User: The target is an FG-GAP repeat domain-containing protein from Marivivens.

Target sequence: MRLAALLLLLPGIAQAEVQGAQLLAPTTRYGHGALTNGEYAILEVETDSGSYQFSFLDGVFEDEAPRLFDLNGDGNPEVITVRSDETVGAMIDIYGELPDGSVAGVLRSPPVGQKYRWYAVAGMGDFDGDGAVEVAFVDRPHLAKTLQIAQVDEVDGTWTWTPEASIANLTNHKIQTPHIEGGVDCDGTLWLANGAWTRIMQVTFNGTEYVATDAGAYDAATLADNSNCE

Starting nanobody, numbered sequentially along the chain: DVQLQESGGGLVQAGGSLRLSCAASGSLLDMNTVGWWRQAPGKEREFVARIIVDGLKKLADSVKGRFTISIDSAENTLALQMNRLKPEDTAVYYCFAKNFKHYWGQGTQVTVSS

All structures and binding outcomes here are computed predictions, not measurements.

Is the nanobody's Asn32Ser/Lys98Arg variant an upgrade or a downgrade for binding?

Reply: A predicted downgrade. In the starting design, our baseline, Asn32 in CDR1 rests against target Thr162. Lys98 in CDR3 forms salt bridges with target Asp128, Asp130 and Glu164 and a hydrogen bond with Gln151. The variant cannot be placed reliably. Arginine keeps the charge but may fit this acidic cluster poorly, though the shorter serine could also be responsible.

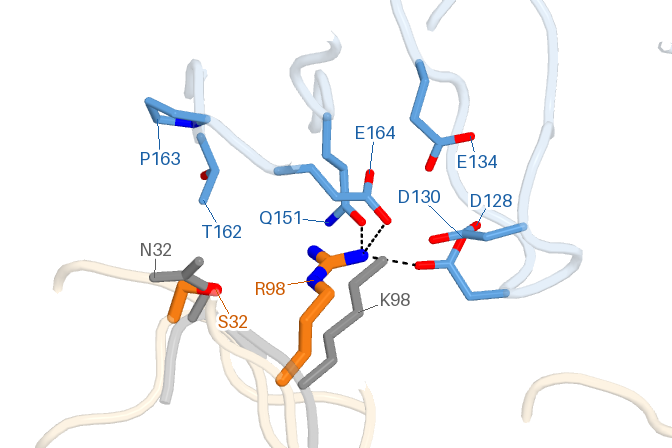
Asn32Ser/Lys98Arg near target Asp128, Asp130, Thr162 and Glu164, with old side chains gray, new ones orange and target residues blue. Only one of the repeated predictions is pictured each time, with dashes for its possible hydrogen bonds; a bond that most other predictions lack is treated as absent in the text.

User: Does Val53Leu bring about stronger binding than the baseline's?

Reply: No, predicted binding weakens. Val53 in CDR2 lies against target Thr160. Leucine is also nonpolar but reaches farther, and without a dependable pose for it, the cause is unclear.

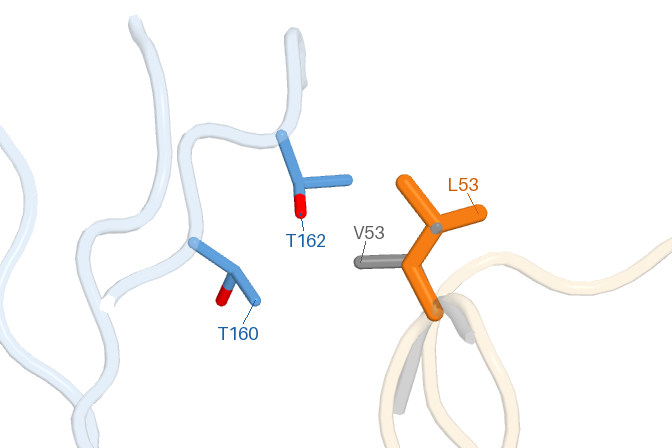
Val53Leu beside target Thr160 and Thr162.

User: Could Arg50Leu/Ile52Pro give the binder a tighter hold?

Reply: No, a looser hold is predicted. In CDR2, Arg50 makes a salt bridge with target Asp153, hydrogen-bonds to the Asp130 backbone and touches Ala132, while Ile52 leans on Asp153. The variant's position is uncertain. Leucine cannot make those polar bonds, and proline may distort the backbone, so either could hurt.

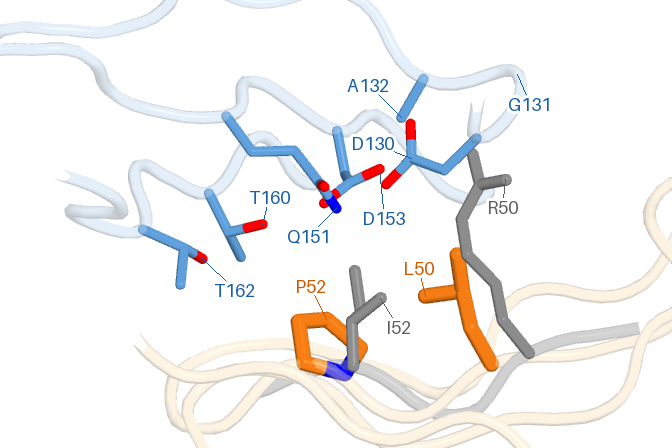
Arg50Leu/Ile52Pro near target Asp130, Ala132 and Asp153.

User: Is Lys98Asn/Lys101Thr an upgrade or a downgrade?

Reply: A downgrade, as modelled. Lys98 sits among the target's carboxylates and Lys101 touches target Thr208. No clear binding arrangement emerges once both are neutral. Losing the Lys98 salt bridges is a plausible cause, but the substitutions are not separated.

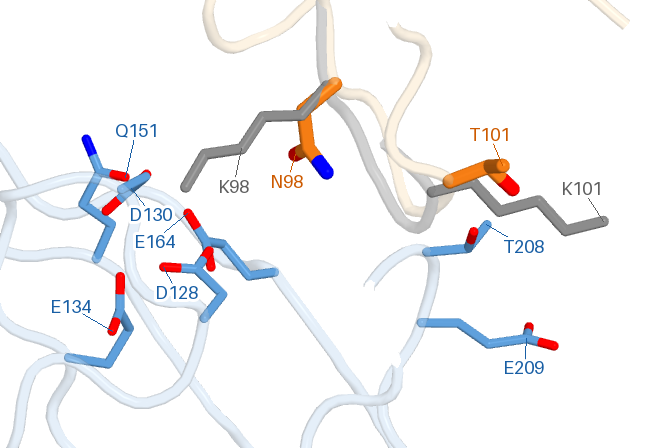
Lys98Asn/Lys101Thr laid onto the baseline's pose, near target Asp128, Asp130, Glu164 and Thr208.

User: Does Val53Asn/Lys58Asn strengthen binding?

Reply: No, binding is expected to weaken. Val53 contacts target Thr160, and Lys58 in CDR2 pairs with target Asp153 and hydrogen-bonds to the Glu154 backbone. The variant has no trustworthy pose. It gives up both a nonpolar side chain and a positive charge, and either might matter.

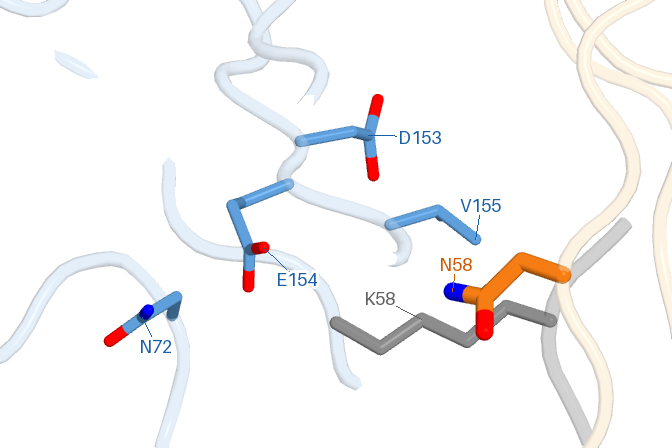
Lys58Asn near target Asp153, Glu154 and Val155.

User: Could Asp54Asn/Phe100Met tighten the hold?

Reply: Yes, a tighter hold is predicted, and this becomes the baseline. Position 54 in CDR2 has no lasting target contact before or after. In CDR3, Met100 lies against target Glu164 and Ala165 as phenylalanine did, and binder Lys98 now also nestles against Glu164. Flexible methionine may fit better, or removing a negative charge may suit this acidic target. Neither substitution can take sole credit.

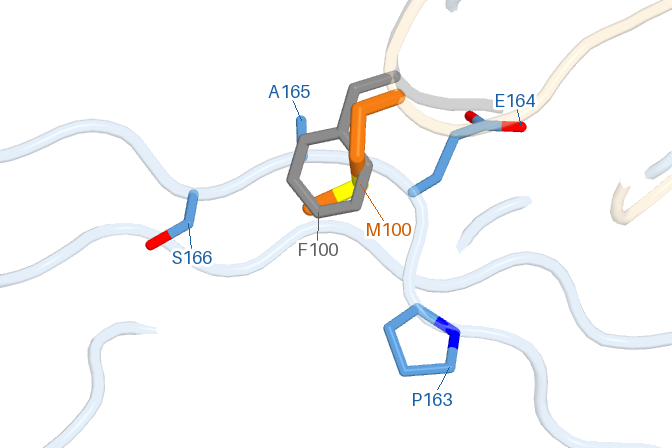
Phe100Met beside target Pro163, Glu164, Ala165 and Ser166.

User: Is Asn32Tyr/Thr33Tyr an upgrade or a downgrade?

Reply: A large predicted downgrade. In CDR1, Asn32 touches target Thr162 and hydrogen-bonds to the Pro163 backbone, while Thr33 grazes Gln151. The variant cannot be positioned with confidence. The bulky rings may crowd a spot where small polar side chains fit.

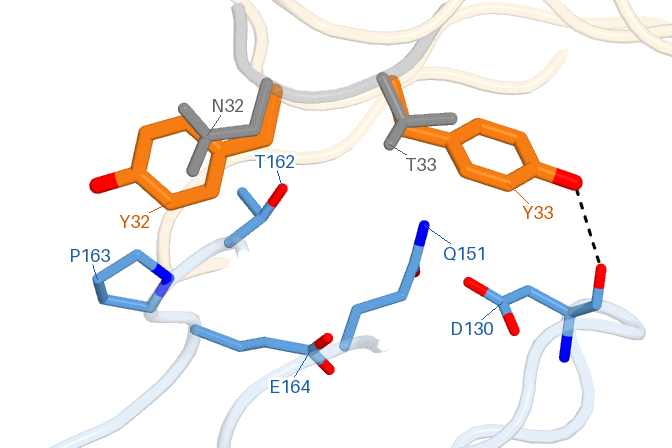
Asn32Tyr/Thr33Tyr near target Gln151, Thr162 and Pro163.

User: On this baseline, does Val53Leu bring about stronger binding?

Reply: No, computed binding weakens again. Val53 now meets both Thr160 and Thr162 of the target, and the leucine variant again lacks a reliable pose. With valine already in contact, there may be little room for more bulk.

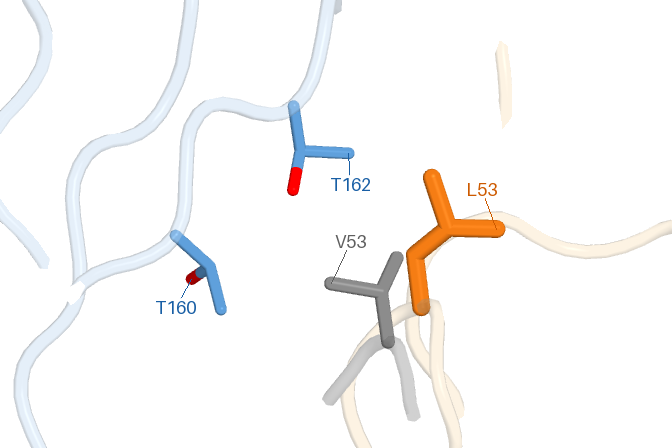
Val53Leu next to target Thr160 and Thr162.

User: Could Lys57Tyr give a tighter hold?

Reply: No, the predicted hold stays similar, and the baseline keeps lysine. Either side chain at this CDR2 position only brushes target Val155, which probably explains why trading a charge for a ring matters so little.

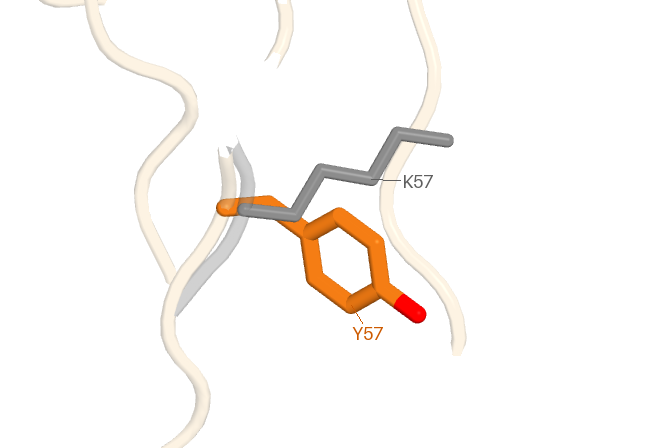
Lys57Tyr, with no target residue close enough to be drawn.

User: Is Gly55Lys/Lys101Arg an upgrade or a downgrade?

Reply: A predicted upgrade, and both substitutions carry forward. Gly55 in CDR2 has no persistent contact, whereas Lys55 reaches target Thr160, which binder Val53 stops touching. Lys101 only skims target Thr208 and Glu209, whereas Arg101 forms a salt bridge with Glu209. Arginine's broad charged tip and the extra positive charge at 55 could each help.

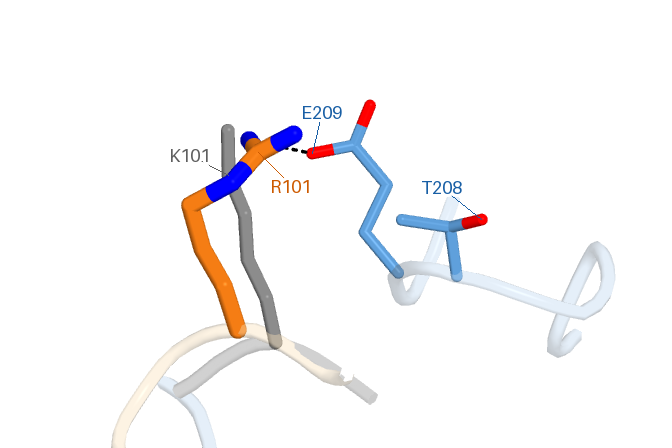
Lys101Arg near target Thr208 and Glu209.

User: Does Leu56Pro/Lys57Tyr strengthen binding?

Reply: No, predicted binding weakens sharply. Leu56 in CDR2 covers target Val155 and Thr160, while Lys57 is at the fringe of Val155. No convincing pose is found for the variant. Since Lys57Tyr alone made little difference on the previous baseline, proline is the likelier cause, removing leucine's nonpolar contact and constraining the loop.

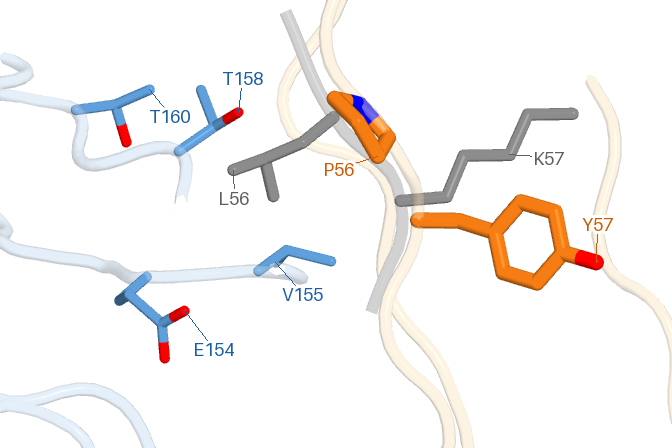
Leu56Pro/Lys57Tyr near target Val155, Thr158 and Thr160.

User: With Lys55 and Arg101 in place, could Val53Leu tighten the hold?

Reply: Yes, the modelled hold is tighter, and Leu53 joins the baseline. Here Val53 has no consistent target contact, while leucine reaches target Thr160 and Thr162. The same substitution fared worse twice when valine already touched the target, so the extra length seems useful only once there is a gap to fill.

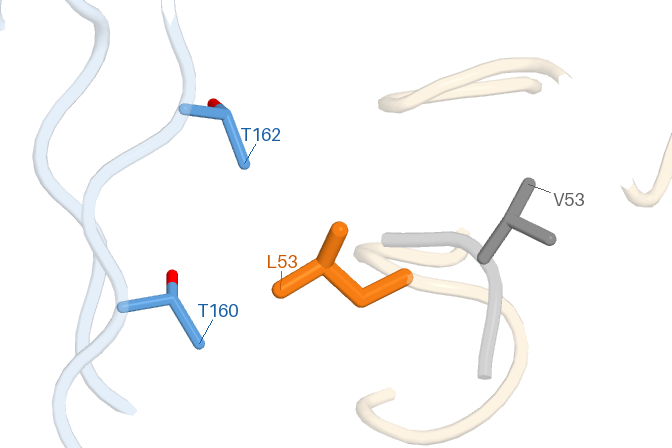
Val53Leu alongside target Thr160 and Thr162.

User: Is Lys98Glu an upgrade or a downgrade?

Reply: A large downgrade in the predictions. Lys98 makes salt bridges with target Asp128, Asp130, Glu134 and Glu164 and a hydrogen bond with Gln151. The glutamate variant has no well-defined placement, probably because the cluster repels a negative charge. The earlier arginine and asparagine variants also fared worse, but only this design isolates the position.

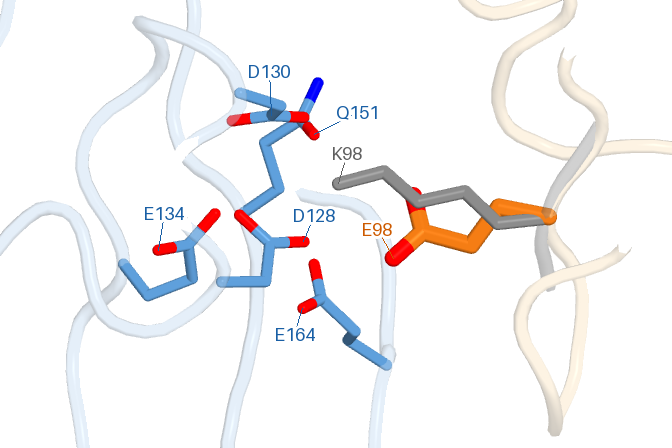
Lys98Glu laid onto the baseline's pose, near target Asp128, Asp130, Glu134, Gln151 and Glu164.

User: Does Leu56Ser/His102Gly bring about stronger binding?

Reply: No, binding is predicted to be much weaker. Leu56 lies against target Val155 and Thr158. His102 in CDR3 hydrogen-bonds to target Asp128 and Glu164 and fits against Phe205 and Thr208. How the variant would sit is unresolved. Serine offers little nonpolar surface and glycine has no side chain, so both plausibly contribute.

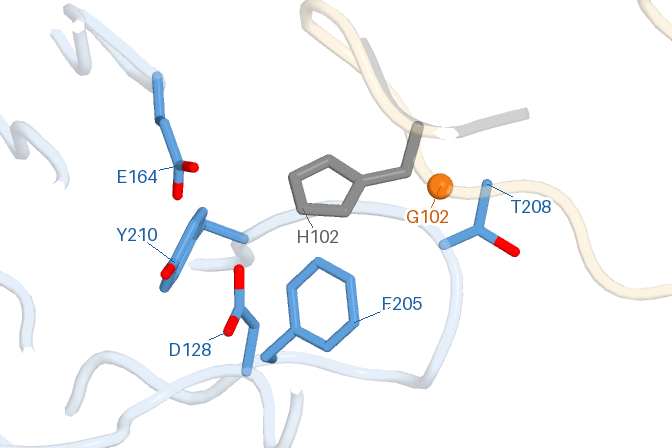
His102Gly near target Asp128, Glu164, Phe205 and Thr208.

User: Could Arg50Lys/Leu53Asp give a tighter hold?

Reply: No, a much looser hold is predicted. Lys50 keeps the salt bridge with target Asp153 but loses arginine's hydrogen bond to the Asp130 backbone and its contact with Ala132. Asp53 only grazes the threonines that leucine covered. Elsewhere, binder Thr33 loses a hydrogen bond to target Gln151, Leu56 leaves Val155, and Met100 leaves Pro163. Binder Arg101 regains a salt bridge with Glu209, evidently too little to compensate. Both the smaller charged tip at 50 and the negative charge at 53 may be costly.

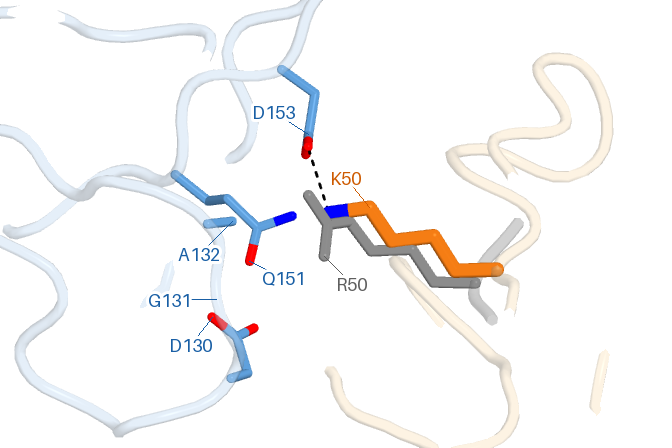
Arg50Lys near target Asp130, Ala132 and Asp153.

User: Which design is best overall?

Reply: The one carrying Val53Leu/Asp54Asn/Gly55Lys/Phe100Met/Lys101Arg. It is predicted to bind far better than the start, with moderate confidence in the modelled interface.

Its sequence: DVQLQESGGGLVQAGGSLRLSCAASGSLLDMNTVGWWRQAPGKEREFVARIILNKLKKLADSVKGRFTISIDSAENTLALQMNRLKPEDTAVYYCFAKNMRHYWGQGTQVTVSS

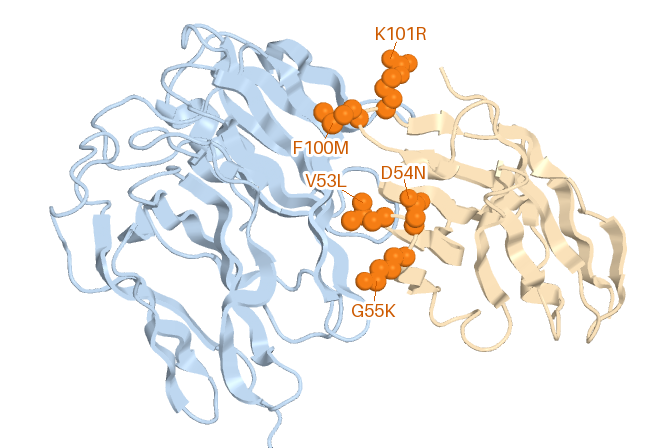
The final complex, with the target pale blue, the binder pale orange and side chains that differ from the start as orange spheres.

User: What does this target want from a binder?

Reply: The predictions favor positive side chains facing its acidic surface: Lys98 in the cluster of target Asp128, Asp130, Glu134 and Glu164, and Arg50 and Lys58 at target Asp153. Binder His102 adds hydrogen bonds to that cluster and a ring against target Phe205.

They also favor nonpolar side chains along the target's strands: Ile52 and Leu53 around Thr160, Leu56 on Val155 and Thr158, and Met100 along Pro163 to Ser166. The best size at 53 depends on the surrounding substitutions. Small polar Asn32 and Thr33 hydrogen-bond to the target's Pro163 backbone and Gln151, respectively, and framework Trp37 and Trp104 add contacts. Binder position 57 tolerates tyrosine. Lys55 and Arg101 arrived with an improvement, but neither keeps a steady contact in the final model.

Above all, the predictions argue against a negative charge at binder position 98. Less certainly, because these substitutions came in pairs, they disfavor replacing Arg50, Lys58 or His102, proline at 52 or 56, polar side chains at 53 or 56, and bulky rings at 32 and 33.